A threonine on a strand of the target, a HicA family toxin from a type II toxin-antitoxin system, offers its hydroxyl to the backbone of a nanobody's CDR3. The site around it includes hydrophobic strand residues, a glycine-containing loop and part of a helix.

Target sequence: MAELSPVSWTNLVKGLRKLGFDGPYQGGKHPYMIKGSLVLTIPNPHRGDIGVALLSRILRQAGVTKEEWLER

Starting nanobody: QVQLVESGGGVVQPGRSLRLSCAASGFTFDIPFVGWYRQAPGKQRELVASIITEVDKTNYADSVKGRFTISRDNSKNTMYLQMNSLKPEDTAVYYCAKVRLLGVGRVETYWGQGTQVTVSS

In silico complex, binder last:
């Protein structure tokens, strides 16, 4: 019964790359990553973890299930 | 207020070329991804060619590599698709699209109304 945990910005990016996302790219206000035609914005880097609620929203927009993320 | 208008479609014989244009009006900021899509009768819309605008990285569907070229002219706010060596399988309505960033986890895609390309002998 594994659950999402907070992650650092660096580990978010590393995990998304393992799942096929390219980037990050700088963008205007927020960095973004791209997989195929899917454009995914992510938070700006800063100290502290990305909490589970925000992580869950990012994964949903990325088309990544909780199971895929946990097994990455 | 953002509008995309495709033009340049038509009926051509196999082996010929067409150049599609996509003129945009309204705005142009925070657009990381632009592309051409097509939808043949009875099929789902598919990505044909794209540009990641920050780095000018192009990508193409395997079915069109070597035959199609996406480009753009920022001074005219216009994107192009040069389609060479056309085949009957390229028959479709072609749509241009632009993806705009709105915030973390928020994007919006703008579509043109489409231009018909028909390749038949």
């Amino acid at each position: 019964m594994a659950e999402l945990s907070p992650v650092s910005w660096t580990n978010l990016v590393k995990g998304l790359r393992k799942l096929g996302f390219d980037g990050p790219y700088q963008g205007g206000k927020h960095p973004y990553m791209i997989k195929g035609s899917l454009v995914l914005t992510i938070p700006n880097p800063h100290r502290g973890d990305i909490g589970v609620a925000l992580l869950s929203r990012i994964l949903r927009q990325a088309g990544v299930t909780k199971e895929e993320w946990l097994e990455r | 207020q953002v509008q995309l208008v495709e033009s340049g479609g038509g009926v051509v014989q196999p082996g010929r070329s067409l150049r599609l244009s996509c003129a945009a009006s309204g705005f142009t900021f925070d657009i990381p991804f632009v592309g051409w899509y097509r939808q043949a009768p009875g099929k789902q819309r598919e990505l044909v060619a794209s540009i990641i605008t920050e780095v000018d990285k192009t990508n193409y569907a395997d079915s069109v590599k070597g035959r199609f070229t996406i480009s753009r002219d920022n001074s005219k706010n216009t994107m192009y698709l040069q389609m060479n060596s056309l085949k009957p399988e390229d028959t479709a309505v072609y749509y241009c699209a632009k993806v705009r960033l709105l915030g973390v986890g928020r994007v919006e895609t703008y579509w043109g109304q489409g231009t018909q390309v028909t390749v038949s002998s």

All structures and outcomes here are computed, so experiments might show different effects on binding. Numbering is sequential along each chain, with no antibody scheme, and residues are the nanobody's unless assigned to the target.

At the start, CDR1 rests on target Y32, I34, S37 and V39. CDR2 covers target Y25, Q26 and I34, while CDR3 runs across target V39 and T41 to reach target H30, I42 and P43. Each variant is built on the best design so far and compared with it.

K57Y+V107I is predicted to weaken affinity for the target. In CDR2, K57 forms a salt bridge with target D22, which neutral tyrosine cannot replace. In CDR3, isoleucine adds bulk where V107 meets target V39. The variant has no reliable pose, and the two effects cannot be separated. Neither mutation is kept.

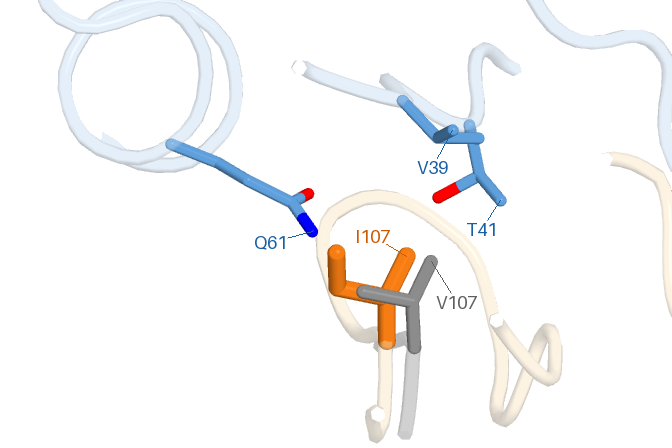
V107I beside target V39, T41 and Q61, with the old side chain gray, the new one orange and target residues blue. The close-ups each come from a single predicted structure, whose polar contacts are dashed; the text counts only contacts that most of the models share.

I52L+R106G is modelled as affinity-reducing. I52 in CDR2 lies against target Y25 and I34, whereas R106 in CDR3 only grazes target T41 and Q61. Altered branching or a floppier loop could be responsible, but the binding geometry is too uncertain to tell. The starting design stays.

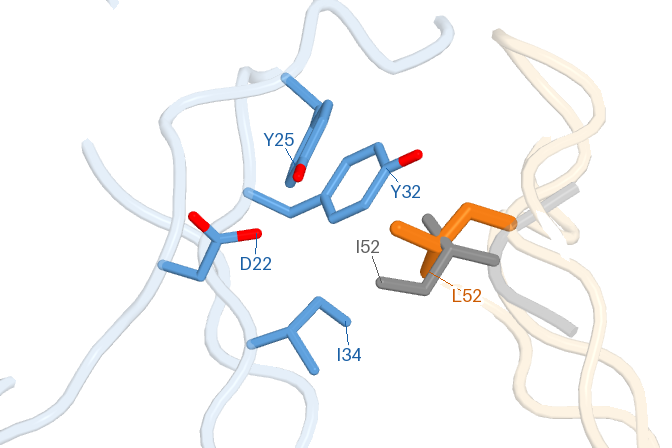
I52L with target D22, Y25, Y32 and I34.

P32M is flagged as a predicted affinity loss and is not kept. The CDR1 proline rests on target Y32 and restricts its own backbone. Methionine releases that restraint, which may be costly in this design, although there is no dependable pose to confirm it.

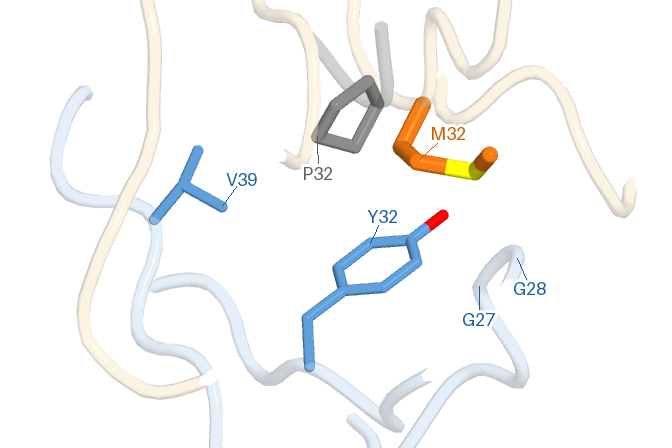
P32M near target G27, G28, Y32 and V39.

G105L+V107P shows no real departure from the best design so far in computed affinity. In CDR3, L105 keeps its backbone hydrogen bond to target T41, adds one to target Q61, and leans on the target helix at R57 and Q61. However, P107 scarcely reaches target V39, and V104 leaves target I42 and P43. Gains and losses may cancel, and the pair is set aside.

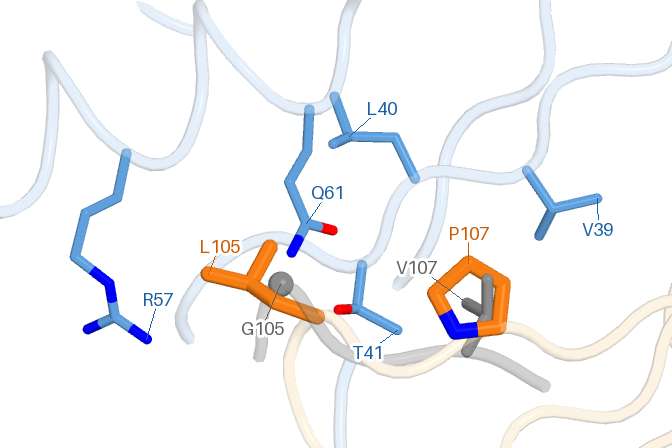
G105L+V107P with target V39, L40, T41, R57 and Q61.

L101D is predicted to improve affinity. The CDR3 leucine lies against target Y32 and T41. Aspartate instead contacts target K29, H30 and T41, hydrogen bonding to both the backbone and side chain of the histidine. A small carboxylate probably suits this polar loop because it accepts bonds that leucine cannot. Meanwhile, I31 settles onto target Y32 and V39. L101D is carried forward.

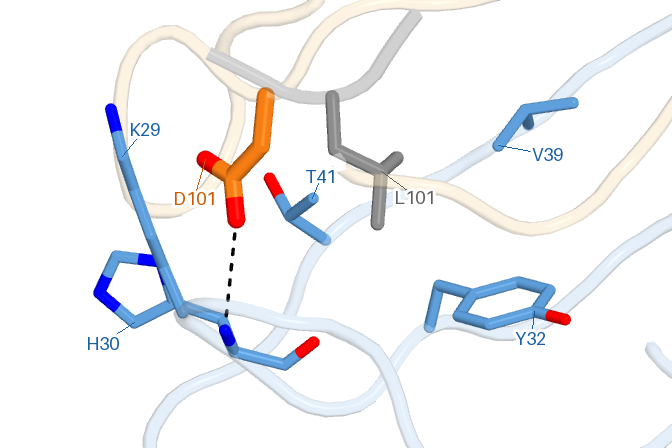
L101D among target K29, H30, Y32, V39 and T41.

P32M+G105L is modelled as affinity-enhancing. Where proline meets only target Y32, methionine also reaches target G27 and T41, and its backbone hydrogen bonds to that tyrosine. L105 retains the backbone bonds to target T41, adds one to target Q61, and fills space against target L40, R57, I58 and Q61. Added burial is a plausible cause, though neither mutation can take sole credit. Both are carried forward. Since P32M alone fares worse in the starting design, context appears to matter.

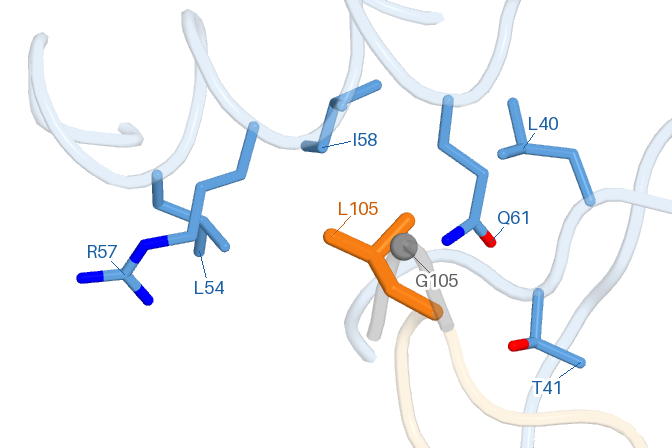
G105L with target L40, T41, L54, R57, I58 and Q61.

D101L+L105I is flagged as a large predicted affinity loss. Leucine at 101 cannot make aspartate's hydrogen bonds to target K29 and H30. Isoleucine at 105 branches right beside the backbone that pairs with target T41. Either change could hurt, but no trustworthy pose emerges to distinguish them. Both are discarded.

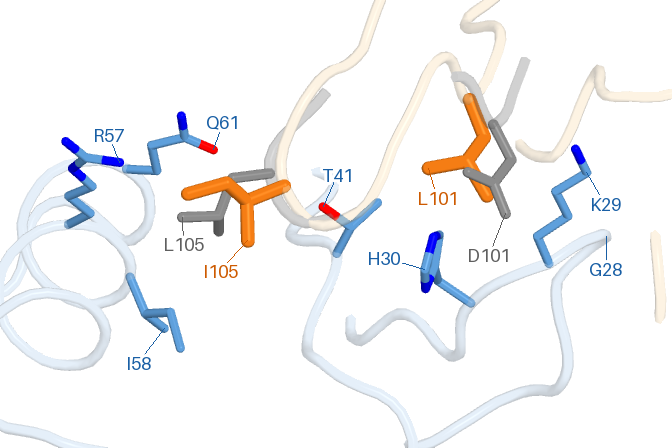
D101L+L105I with target G28, K29, H30, T41, R57, I58 and Q61.

E54Y stays level with the best design so far in predicted affinity. The CDR2 glutamate touches target Y25 and Q26 and bonds to the latter's backbone. Tyrosine moves to target G27 and Y32 and bonds to the backbone of target G28, while D30 gains a salt bridge with target K29. This looks like an even exchange, and E54 stays.

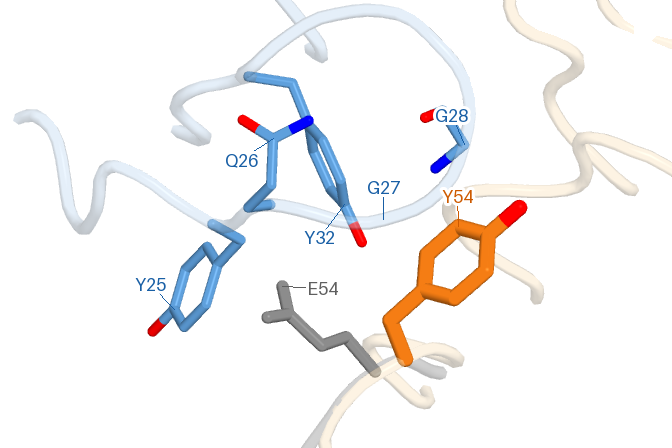
E54Y beside target Y25, Q26, G27, G28 and Y32.

V99F is expected to leave affinity about as it is. Both side chains at this CDR3 position contact only target V39, so the larger ring finds no new partner. Other contacts come and go: V107 gains target V39, while I52 loses target I34. V99 is retained.

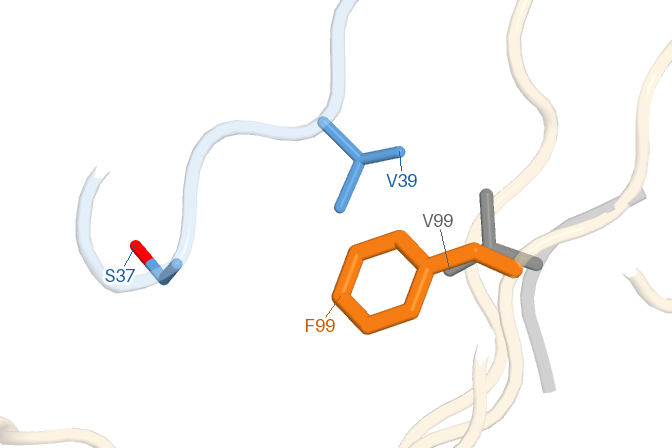
V99F next to target S37 and V39.

D101Y+G103A is modelled as strongly affinity-reducing. A bulky ring replaces the carboxylate bonded to target K29 and H30. Alanine adds a methyl where the CDR3 backbone bonds to target T41, and it allows fewer conformations than glycine. With no reliable pose, lost bonds and loop strain both remain possible explanations. The pair is dropped.

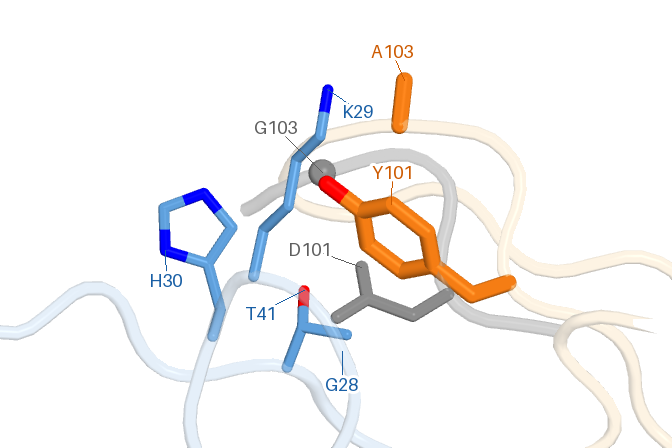
D101Y+G103A with target G28, K29, H30 and T41.

F33I is flagged as a predicted affinity gain. The CDR1 phenylalanine covers target I34 and V39. Isoleucine keeps both and adds target Y32, although framework L47 loses touch with target S37. The smaller, branched side chain probably fits these hydrophobic strand residues more closely than a flat ring does. F33I joins L101D, P32M and G105L.

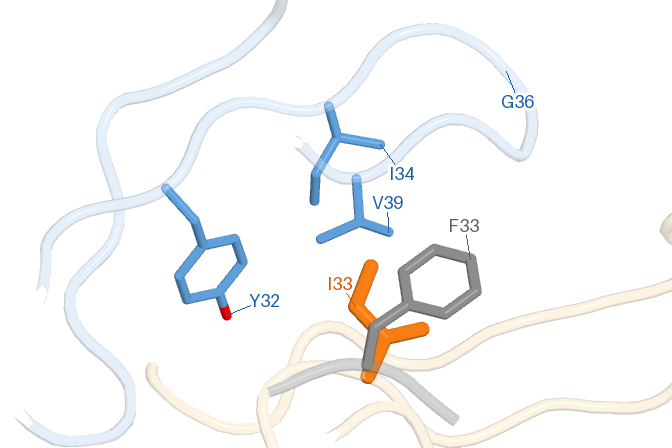
F33I against target Y32, I34, G36 and V39.

M32P+L105V brings a steep decline in computed affinity from the best design so far. Proline keeps contact with target Y32 but loses target G27, V39 and T41. The backbone bond to the tyrosine also goes, consistent with proline's lack of an amide hydrogen. The shorter V105 loses target R57 and the bond to target Q61. Both sets of contacts shrink, and neither mutation is kept.

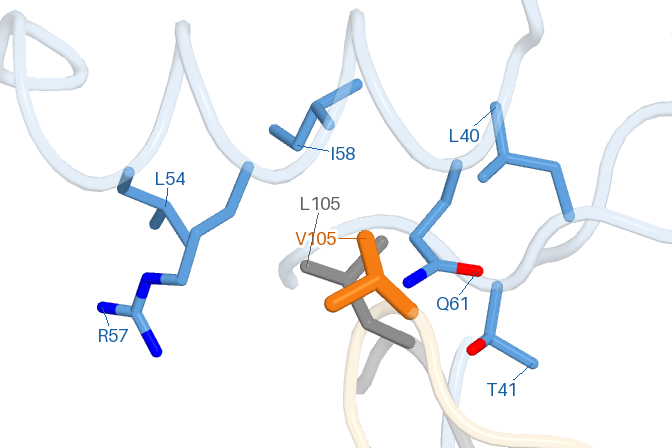
L105V with target L40, T41, L54, R57, I58 and Q61.

R106L is predicted to leave affinity essentially unchanged. This CDR3 position bonds to target T41 through its backbone, which leucine does just as arginine does. That probably explains why removing the charge matters so little. R106 stays.

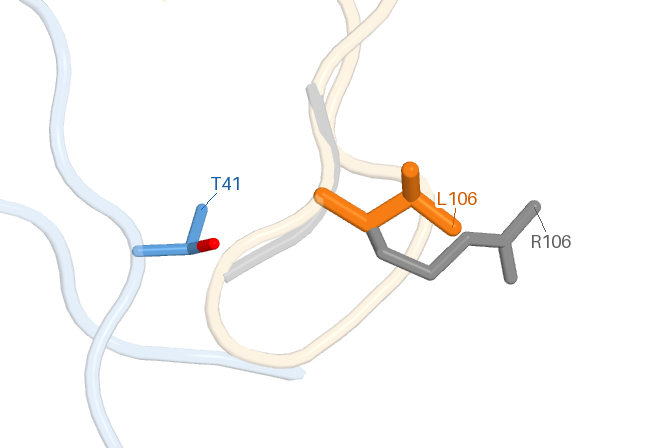
R106L beside target T41.

M32P alone is modelled as affinity-reducing. Proline still touches target G27 and Y32, but gives up target V39 and T41 and the backbone bond to the tyrosine. Methionine therefore appears useful in this background, unlike in the starting one, and it stays. The loss is smaller than with M32P+L105V, suggesting that valine at 105 carries its own cost.

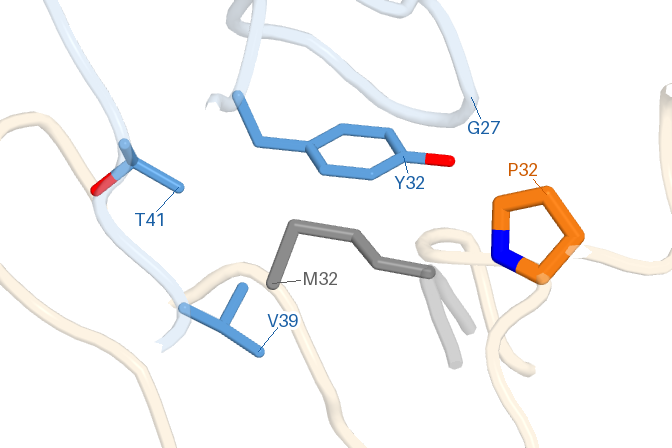
M32P with target G27, Y32, V39 and T41.

G103Y is flagged as a large predicted affinity loss and is discarded. The glycine backbone bonds to target T41, just along CDR3 from the D101 contacts. Tyrosine may crowd the target loop or disfavor the backbone shape that glycine allows. This is only an inference, as the variant cannot be placed with confidence.

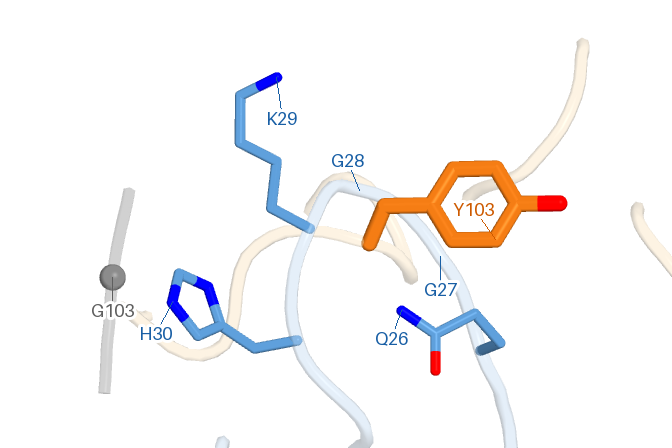
G103Y, laid onto the earlier design's pose, with target Q26, G27, G28, K29 and H30.

I52P+E54T falls below the best design so far in predicted affinity. I52 and E54 together cover target Y25, Q26 and I34, whereas P52 merely brushes target Y32 and T54 hardly reaches target G27. The salt bridge from K57 to target D22 also disappears. CDR2 seems to lose its hold, through either mutation or both, and the pair is dropped.

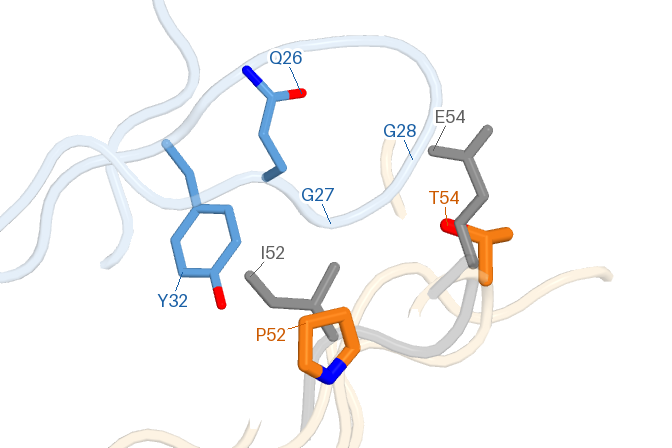
I52P+E54T, with the old binder laid onto the new pose, near target Q26, G27, G28 and Y32.

I52L+R106Y is expected to leave affinity much the same. Leucine preserves the contacts with target Y25 and I34, and Y106 preserves the backbone bond to target T41. This hints that glycine was the liability in I52L+R106G, though the backgrounds differ. Neither mutation is adopted.

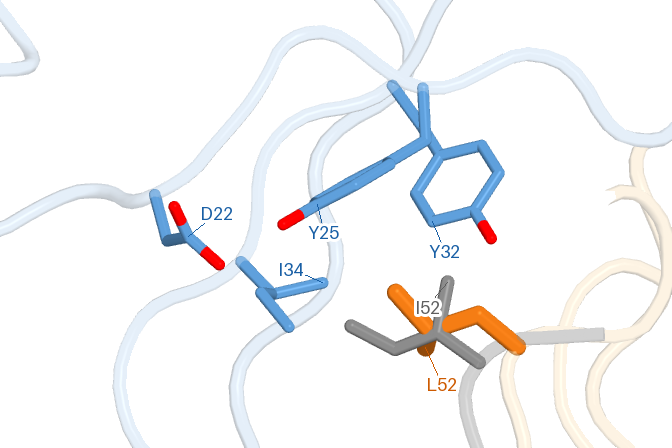
I52L among target D22, Y25, Y32 and I34.

L105H is modelled as strongly affinity-reducing. Leucine nestles between target L40 and the target helix residues R57, I58 and Q61. A rigid, polar imidazole is probably a poor match for this partly hydrophobic space, though no reliable pose shows what happens. L105 stays.

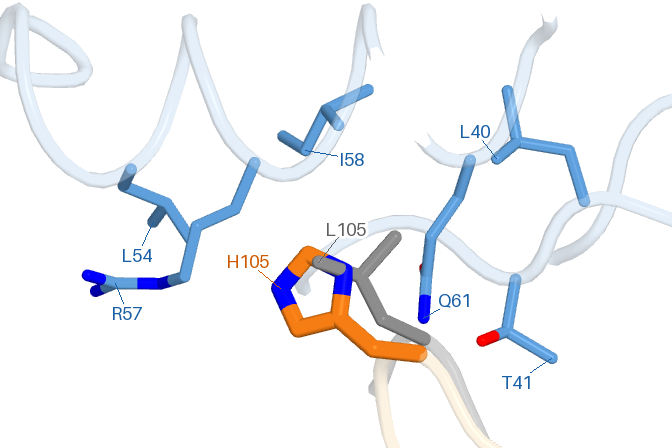
L105H with target L40, T41, L54, R57, I58 and Q61.

E54Y, now tested with I33 present, is flagged as making little difference to predicted affinity. Tyrosine spreads over target Q26, G27, G28 and Y32, but loses glutamate's contact with target Y25 and its bond to the target backbone. D30 again pairs with target K29, while D101 loses its bond to that residue. The changes appear to balance, and E54 stays.

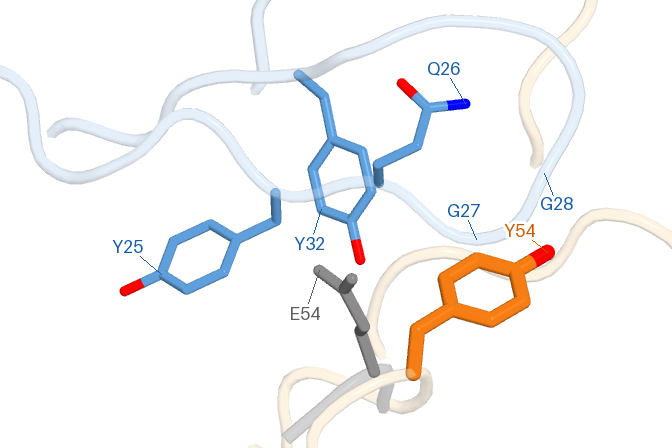
E54Y near target Y25, Q26, G27, G28 and Y32.

The best design overall is P32M+F33I+L101D+G105L. Its interface is modelled with confidence, and its predicted binding is far better than that of the starting nanobody.

Final sequence: QVQLVESGGGVVQPGRSLRLSCAASGFTFDIMIVGWYRQAPGKQRELVASIITEVDKTNYADSVKGRFTISRDNSKNTMYLQMNSLKPEDTAVYYCAKVRDLGVLRVETYWGQGTQVTVSS

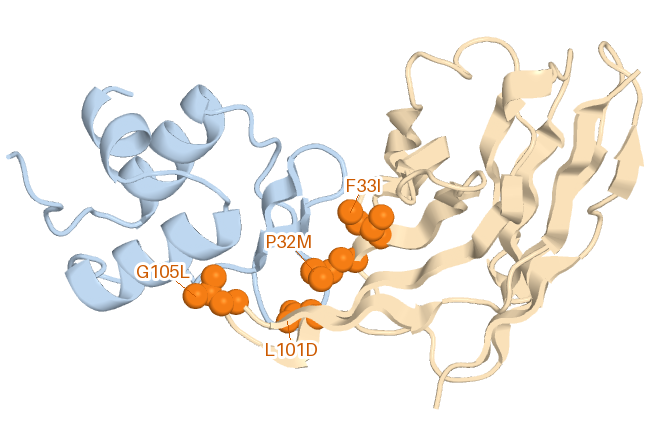
The whole final complex, with the target pale blue, the nanobody pale orange and side chains that differ from the start as orange spheres.

For this target, the predictions favor a CDR3 whose backbone bonds to target T41 from positions 103, 105 and 106. They favor aspartate at 101 to accept hydrogen bonds from the target loop at K29 and H30, glycine at 103, and leucine at 105 to fit between target L40 and the helix. In CDR1, they favor a compact, branched isoleucine at 33 over target Y32, I34 and V39, with methionine at 32 once D101 and L105 are present. In CDR2, the favored designs keep an aliphatic residue at 52 against target Y25 and I34, and lysine at 57 opposite target D22.

Positions 54, 99 and 106 accept some substitutions with no predicted benefit. The clearest things to avoid are a bulky ring at 103, histidine at 105 and a return to proline at 32. On the less direct evidence of paired mutations, the predictions also disfavor beta-branched residues at 105, large uncharged side chains at 101, and changes that pull CDR2 away from target D22 and Y25.